Designing a binder for ribonuclease VapC

The target is ribonuclease VapC, from the Terrabacteria group.

Target sequence: MICLVDASVLYAAVDVRSHAHGAAVATLARPDLSLILPALAVDESLYLVGKRLGARFEARFIRGLADFDIVAPTPADCARMADLVDRYQHLPLGGADASIVALAERLGTTLVATLDRRHFSVVRTASGQPFQVVPDL
Starting binder sequence: MKKEKKKLLKKILKLVKLGIGIDFEVFKGFEEENPDLFNEKVRELIEKYGDFVNKNKVKTEEDLDKIDELLDEIEEALEEQIEELD

Structure prediction before any mutation:
Amino acid sequence: MICLVDASVLYAAVDVRSHAHGAAVATLARPDLSLILPALAVDESLYLVGKRLGARFEARFIRGLADFDIVAPTPADCARMADLVDRYQHLPLGGADASIVALAERLGTTLVATLDRRHFSVVRTASGQPFQVVPDL
Amino acid sequence: MKKEKKKLLKKILKLVKLGIGIDFEVFKGFEEENPDLFNEKVRELIEKYGDFVNKNKVKTEEDLDKIDELLDEIEEALEEQIEELD
């Protein structure tokens, strides 16, 4: 299954001090998931790793990214993201989360690894489908 | 199966390279579904990592440096095991 990985899960998996560390690692390690890292979620994760764990861990994280499938927004995704941010301005839905929604629609998946269940419980795809969120905590 | 074991080990290696260590509960979950997944060297290093994380309440830059060191050791041991499987 294609699974889009949000920064919250990715960072929690790297930081052993995170309350959700174990759940995040178990989610990412699932053999049935084909992980795709949205580029904006990678950028957010890099910021958090560098800020909270230091340059040594950030450098390790960067080296490890070479083995992962990282996907950036296309021009069409940007138009969709703008519509999503505007539609969900009351949440608010941020640009990084909007990029996950746009990418999910383009790749034909509704599966997102995130600790932010509140936003993804409200947001729907263009066809009205709900998101499936992992881990189930 | 040798092919499925190798595929799972490679997935775990990718996570370790990213900076994601295998904690005690994740380790147990892997072994329940895949008995003998890790060789003796890898298992010992995963246990050493788990012991360090549980005992030390990771606080200092020195603690983070030790974790990075353990991840390097686990990474090397996983690469060696994967090579053994061709």

The structures and the changes in binding described here all come from a structure prediction model's own confidence in the interface, and nothing was measured in a laboratory.

1. The first replacement is D72N, in the binder's helix 4. In the parent, meaning the best design so far, Asp72 forms a salt bridge with the target's Arg60. The change leaves the ranking about where it was, so the parent stays. Asn72 still hydrogen-bonds to Arg60. It gives up the charge but keeps a polar partner, and the binder's Asp68 and Glu75 also reach this arginine, which may cushion the loss.

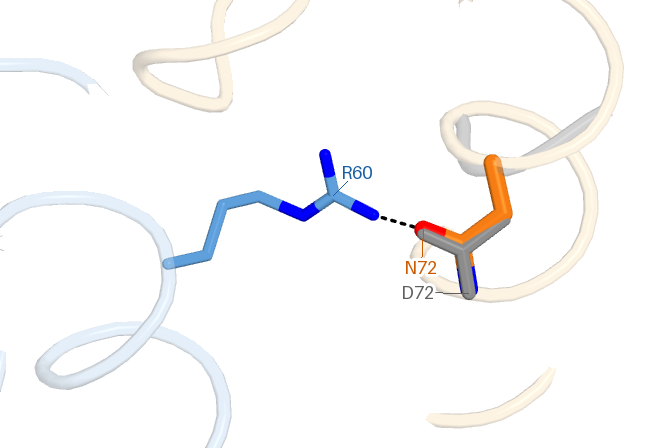
Close-up of D72N, with the old side chain in gray, the new one in orange and the target's Arg60 in blue. The close-ups each come from a single predicted structure, whose polar contacts are dashed; the description keeps to bonds found in a majority of the models.

2. F30Y alters helix 2, where the binder's Phe30 lies against the target's Ala29. Predicted affinity is essentially unchanged, and the parent is kept. Tyr30 still covers Ala29 and also reaches Pro31. The ring is retained and only a hydroxyl is added, so a small effect is plausible.

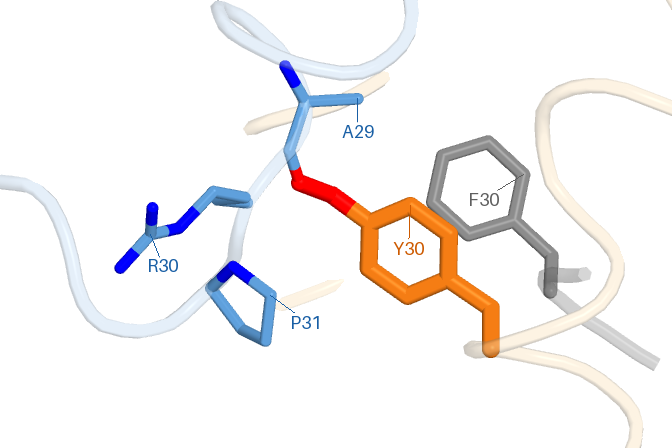
Close-up of F30Y, with the target's Ala29, Arg30 and Pro31 drawn.

3. V26F is also in helix 2. The parent's Val26 sits against Val25 and Ala26 of the target. The modelled interface neither improves nor deteriorates noticeably, and the parent stands. Phe26 contacts His21 and Gly22 instead. Its neighbor Phe27 now meets Ala26 and Ala29, while Phe30 loses Ala29. The larger ring probably exchanges one set of nonpolar contacts for another.

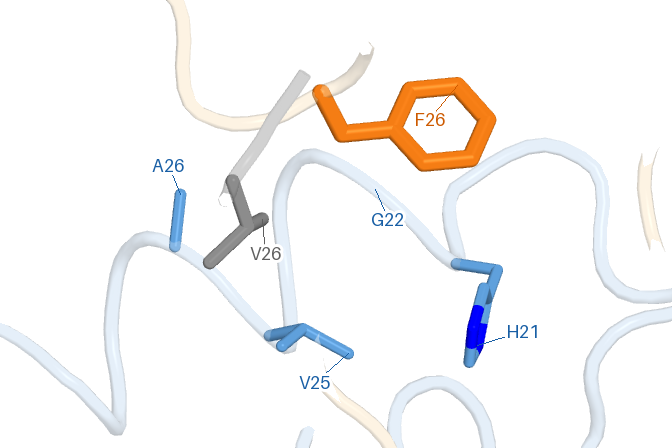
Close-up of V26F, with the target's His21, Gly22, Val25 and Ala26 drawn.

4. V58A trims a loop residue. Val58 touches the target's Val16 and Arg17. The design ranks level with the parent, which is retained. Ala58 keeps only the contact with Arg17. The smaller side chain gives up some nonpolar surface, but evidently too little to shift the prediction.

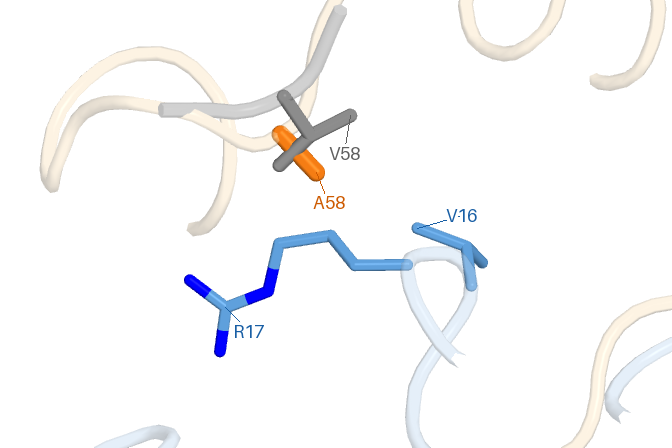
Close-up of V58A, with the target's Val16 and Arg17 drawn.

5. D68S removes a charge from helix 4. Asp68 lies against the target's Arg56 and Phe57 and forms salt bridges with Arg56 and Arg60; its backbone also hydrogen-bonds to Arg60. Predicted binding stays about the same, and the parent is not replaced. Ser68 hydrogen-bonds to Arg56 and still touches Arg56 and Phe57, but its links to Arg60 are gone. Other acidic residues nearby may make up for the missing charge.

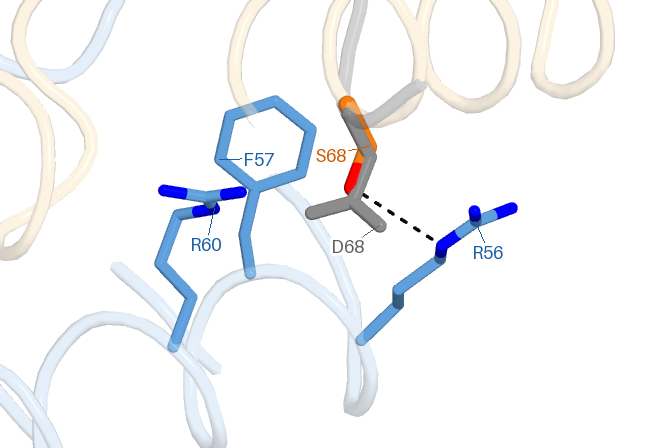
Close-up of D68S, with the target's Arg56, Phe57 and Arg60 drawn.

6. E44K reverses a charge in helix 3, at a position with no steady contact with the target. No meaningful change in rank follows, and the parent carries on. Lys44 makes no steady contact either. Elsewhere, the side chain of Lys14 gains a hydrogen bond to the backbone of the target's Asp67. A residue this detached from the interface would be expected to matter little.

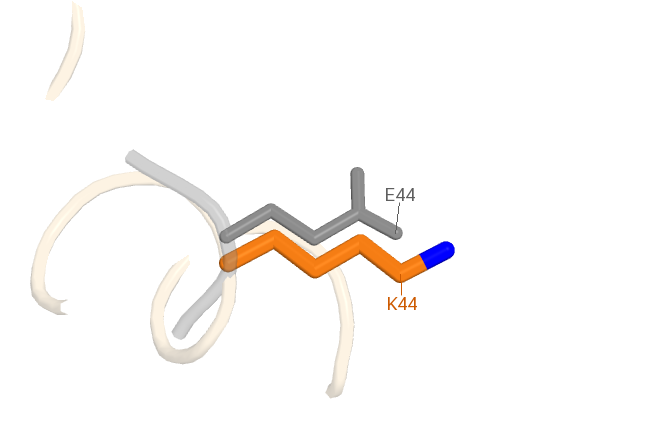
Close-up of E44K, where no target residue is close enough to be drawn.

7. D65S/L71M/D72S changes three helix 4 residues. Asp65 forms a salt bridge with Arg56, Leu71 lies against Arg60, and Asp72 forms a salt bridge with Arg60. Together, the replacements are predicted to diminish binding, and the parent remains. Ser65 keeps a hydrogen bond to Arg56, but Met71 and Ser72 only graze Arg60. In helix 1, Lys7 gains contacts with Pro31 while Lys11 loses one of its hydrogen bonds; Ile20 loses Ala13 and Val14. Taking two negative charges away from target arginines probably contributes, though the three effects cannot be separated.

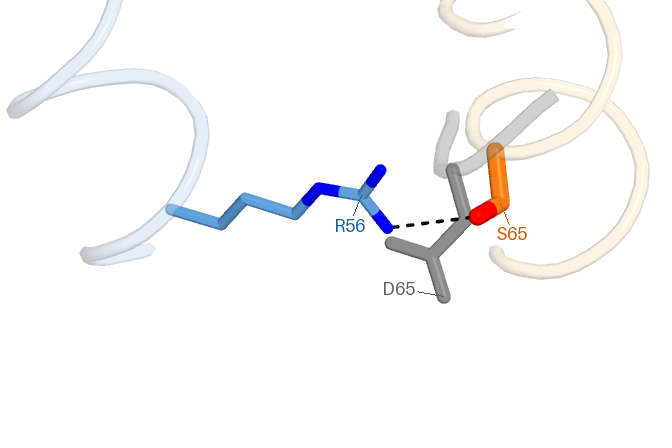
Close-up of D65S, with the target's Arg56 drawn.

8. L18M/L71M/L78F replaces three leucines. Leu18, in helix 1, sits among Phe61, Gly64, Leu65 and Phe68 of the target. Leu71 lies against Arg60, and Leu78, also in helix 4, has no steady contact. This version ranks worse, so the parent is unchanged. Met18 keeps all four of its neighbors, Met71 merely brushes Arg60, and Phe78 still touches nothing steadily. The weaker contact at 71 is the only visible loss, and it may not account for the whole drop.

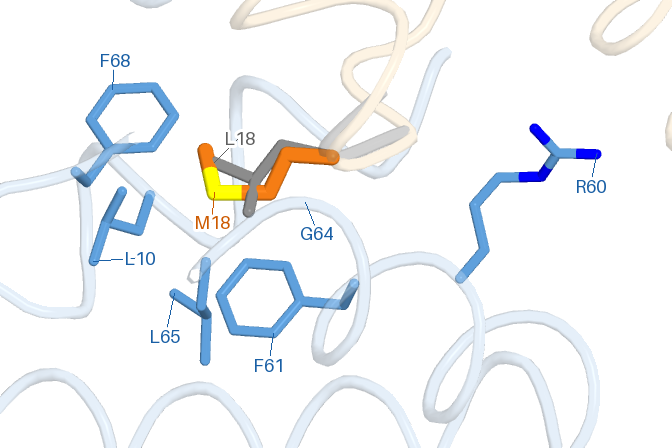
Close-up of L18M, with the target's Leu10, Arg60, Phe61, Gly64, Leu65 and Phe68 drawn.

9. L8I makes a subtle change in helix 1, where Leu8 only skims the target's Pro31. The result is a near tie, and the parent is kept. Ile8 skims Pro31 in the same way, while Lys14 gains a side-chain hydrogen bond to the backbone of Asp67. The two side chains are equal in size and equally nonpolar, so little change is expected.

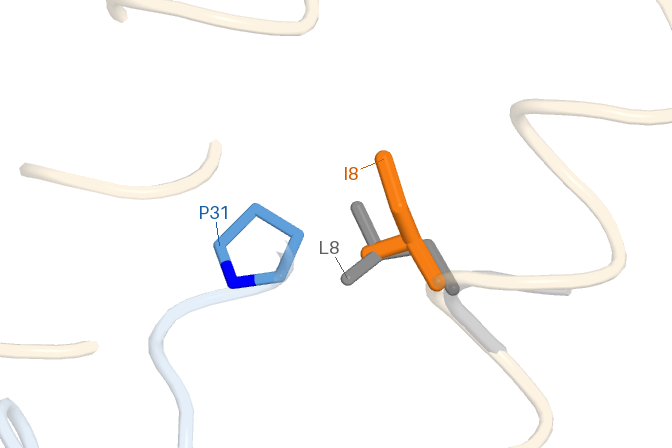
Close-up of L8I, with the target's Pro31 drawn.

10. L18Q/V26L/I67V revisits Leu18 and its four target neighbors. It also changes Val26, which touches Val25 and Ala26, and helix 4's Ile67, which touches Phe57. Predicted affinity falls sharply, and the parent holds. Leu26 and Val67 keep the contacts of the residues they replace. Gln18 loses Leu65 but gains a side-chain hydrogen bond to the backbone of Phe61. Placing a polar side chain among nonpolar ones is the likeliest cost, although the other two replacements cannot be cleared.

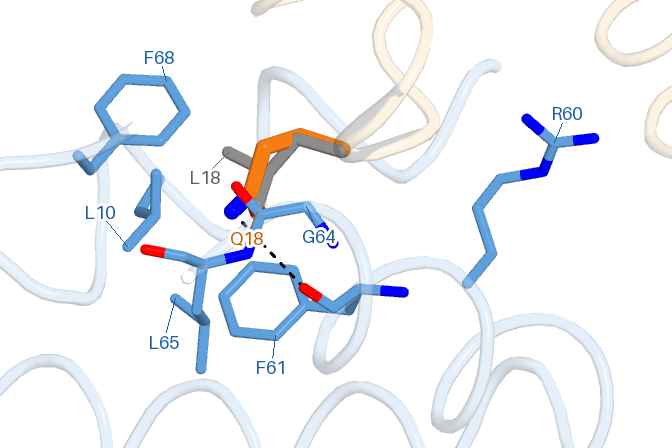
Close-up of L18Q, with the target's Leu10, Arg60, Phe61, Gly64, Leu65 and Phe68 drawn.

11. L15I/K17N/L71N changes two helix 1 residues and one in helix 4. Leu15 covers Leu28 and Ala29, Lys17 forms a salt bridge with Asp67, and Leu71 lies against Arg60. The modelled interface deteriorates badly, leaving the parent in place. Ile15 adds a contact with Val25, but Asn17 and Asn71 make only glancing contacts. Lys7 gains contacts with Pro31 and Leu18 reaches Val14, yet Ile20 loses Ala13, Val14 and Val25. Losing the charge pair with Asp67 along with nonpolar contacts fits the decline, with no single replacement shown to be responsible.

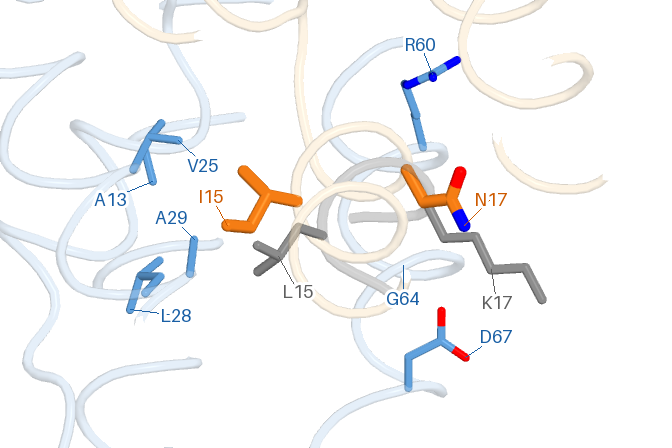
Close-up of L15I and K17N, with the target's Ala13, Val25, Leu28, Ala29, Arg60, Gly64 and Asp67 drawn.

12. L15M/K59Y/L71Q returns to Leu15, on Leu28 and Ala29, and Leu71, on Arg60. It also changes Lys59, a loop residue that just grazes Arg17. The combination ranks worse, and the parent survives. Met15 adds Val25 and Tyr59 settles against Arg17, but Gln71 has only faint contact with Phe57 and Arg60. Lys11 gains Leu35, and Gly21's backbone hydrogen-bonds to His21. Against that, Val26 loses Ala26 and Val58 loses both Val16 and Arg17. The lost nonpolar contacts may outweigh the gains.

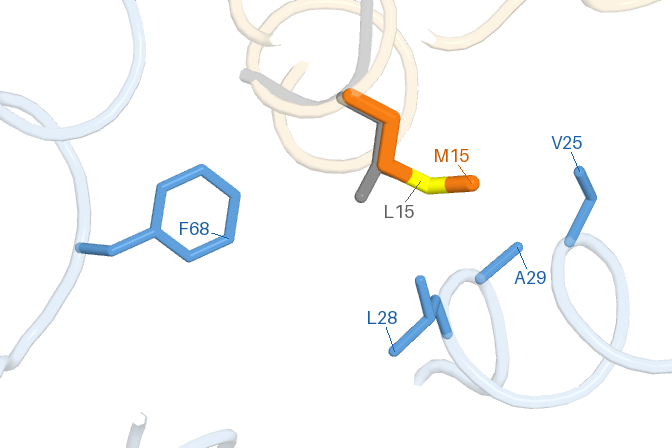
Close-up of L15M, with the target's Val25, Leu28, Ala29 and Phe68 drawn.

13. F24L is a single replacement in helix 2, where Phe24 has no steady contact with the target. It is predicted to boost binding, and the design carrying it becomes the new parent. Leu24 makes no steady contact either, so the contacts do not explain the gain. An effect within the binder itself is possible, but nothing here shows it.

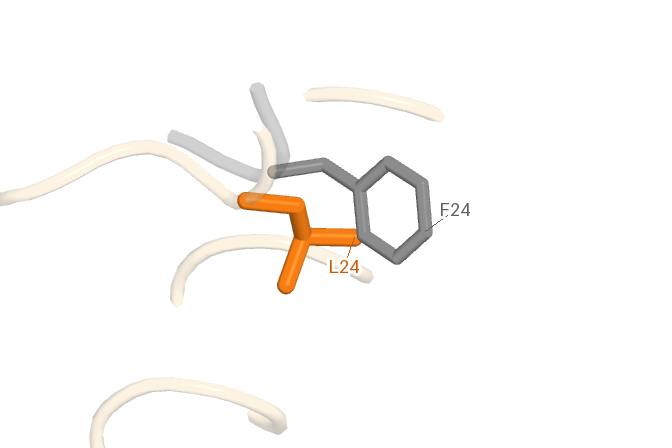
Close-up of F24L, where no target residue is close enough to be drawn.

14. D23P/L64K/D68Q is built on that parent. Asp23, in a loop, grazes Gly22. Leu64, in helix 4, lies against Leu53 and Phe57. Asp68 touches Arg56 and Phe57, and both its side chain and its backbone bond to Arg60. The modelled interface improves again, and all three replacements are carried forward in a new parent. Pro23 now rests on His21 and Val25, Lys64 keeps both of its contacts, and Gln68 keeps its neighbors and hydrogen-bonds to Arg60. Lys11 trades Pro31 for Leu35, Val26 trades Val25 for Gly22, Leu71's backbone bonds to Arg60, and Val58 loses Arg17. Pro23's added nonpolar contact may help, but the credit belongs to the trio.

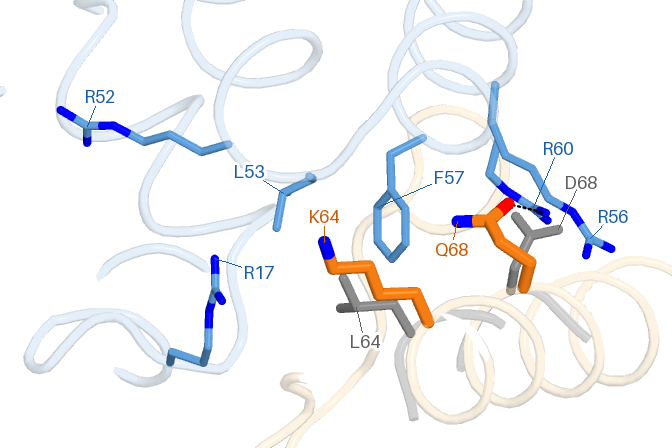
Close-up of L64K and D68Q, with the target's Arg17, Arg52, Leu53, Arg56, Phe57 and Arg60 drawn.

15. K11E/I20L/D72E touches three contact positions. Lys11 covers Ala29, Arg30 and Leu35, and its side chain hydrogen-bonds to the backbone of Arg30 and Leu33. Ile20, in a loop, meets Ala13, Val14 and Val25, and Asp72 forms a salt bridge with Arg60. The design ranks far worse, and the parent stays. Glu11 has no steady contact, Leu20 exchanges Val14 for Leu28, and Glu72 only brushes Arg60. Leu15 gains Phe68, while Leu71 loses its backbone hydrogen bond. Reversing the charge at 11 and losing its contacts is a likely contributor, but not an isolated one.

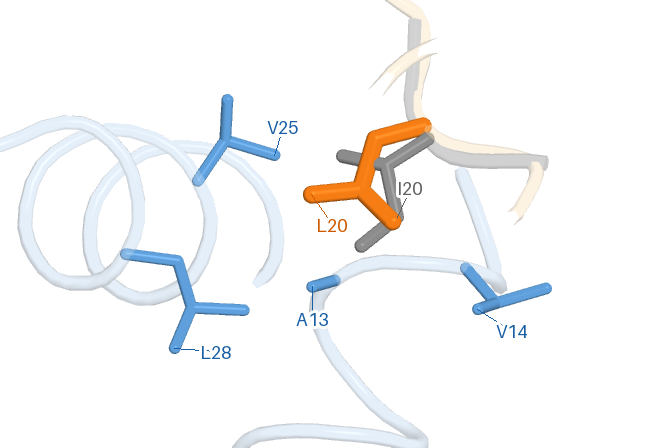
Close-up of I20L, with the target's Ala13, Val14, Val25 and Leu28 drawn.

16. N34I/N39S/K59E alters three loop residues, none in steady contact with the target. Predicted affinity barely moves, and the parent is retained. Ile34 and Ser39 remain clear of the target, and Glu59 only grazes Arg17. With so little contact before or after, a flat result is unsurprising.

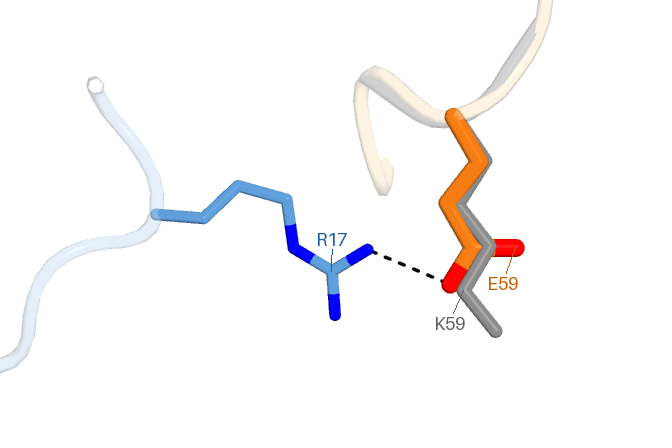
Close-up of K59E, with the target's Arg17 drawn.

17. L8R/K11T/L71Y combines two helix 1 changes with one in helix 4. Leu8 skims Ala29 and Pro31, Lys11 has the contacts described in trial 15, and Leu71 lies against Arg60 with a backbone hydrogen bond to it. The outcome is a virtual draw, and the parent remains. Arg8's side chain hydrogen-bonds to the backbone of Ala29 and covers Pro31. Thr11 keeps only Ala29, and Tyr71 still lies against Arg60. Lys64 and Gln68 gain hydrogen bonds to Leu53 and Arg60, while Val16 loses its own to Arg60. Arg8's new polar contact may offset what position 11 gives up.

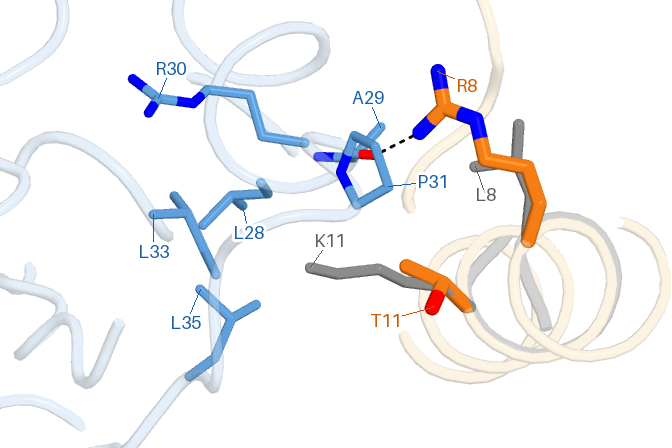
Close-up of L8R and K11T, with the target's Leu28, Ala29, Arg30, Pro31, Leu33 and Leu35 drawn.

18. E75I removes a negative charge from helix 4, where Glu75 forms a salt bridge with Arg60. The ranking is much the same, and the parent persists. Ile75 only brushes Arg60, and Lys17's salt bridge with Asp67 also disappears. Lys11 gains a hydrogen bond to the backbone of Leu28, Leu15 gains Phe68, and the backbone hydrogen bond to Arg60 passes from Val16 and Leu71 to Gln68. Arg60 still has Asp72 as a charged partner, which may limit the damage.

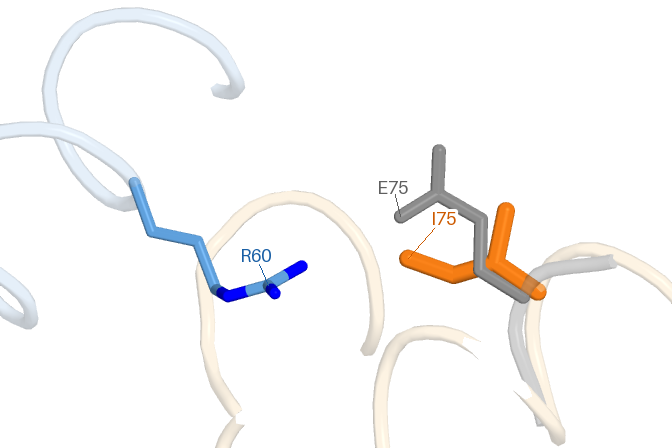
Close-up of E75I, with the target's Arg60 drawn.

19. D36G changes a loop residue, Asp36, that has no steady contact with the target. It ranks on a par with the parent, which is kept. Gly36 makes no steady contact either, consistent with a position outside the interface.

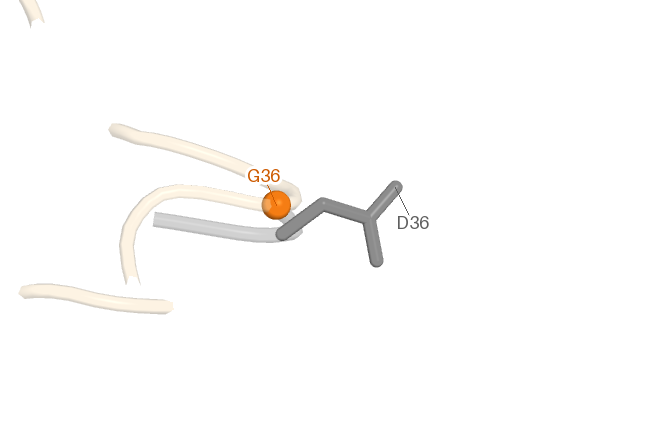
Close-up of D36G, where no target residue is close enough to be drawn.

The best design is therefore the one from trial 14, which carries F24L, D23P, L64K and D68Q and ranks better than the starting binder.

Final binder sequence: MKKEKKKLLKKILKLVKLGIGIPLEVFKGFEEENPDLFNEKVRELIEKYGDFVNKNKVKTEEDKDKIQELLDEIEEALEEQIEELD

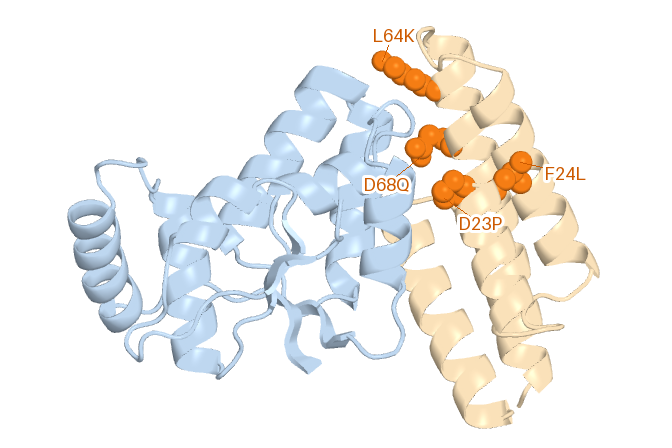
The whole final complex, with the target in pale blue, the binder in pale orange and the side chains that differ from the start as orange spheres.

What this target wants from a binder

The predictions favor a nonpolar face on helix 1 and the loop after it. Leu15 covers Leu28 and Ala29, Leu18 sits among Phe61, Gly64, Leu65 and Phe68, and Ile20 meets Ala13, Val14 and Val25. Every trial that changed one of these three ranked worse, even with another nonpolar side chain, and the polar Gln18 was in one of the steepest falls. All of those trials carried other replacements, so keeping these residues is the cautious choice rather than a proven need.

Around that face, charge should complement the target. Lysine suits position 11, and glutamate there is best avoided, although threonine was tolerated alongside Arg8 and Tyr71. Lys17 can pair with Asp67, but that salt bridge vanished in trial 18 without a clear penalty.

Helix 4 faces Arg56 and Arg60, where acidic or polar side chains fit. No single acid seems essential: D72N, D68S and E75I were each neutral alone. Stripping several contacts at once looks riskier. At 71, leucine is the safe choice: methionine, asparagine and glutamine appeared only in losing combinations, while tyrosine was tolerated.

Positions 26, 30 and 58 are more forgiving, since V26F, F30Y and V58A changed little. Leu24 is favored for reasons the contacts do not reveal, and Pro23, Lys64 and Gln68 are favored as a set.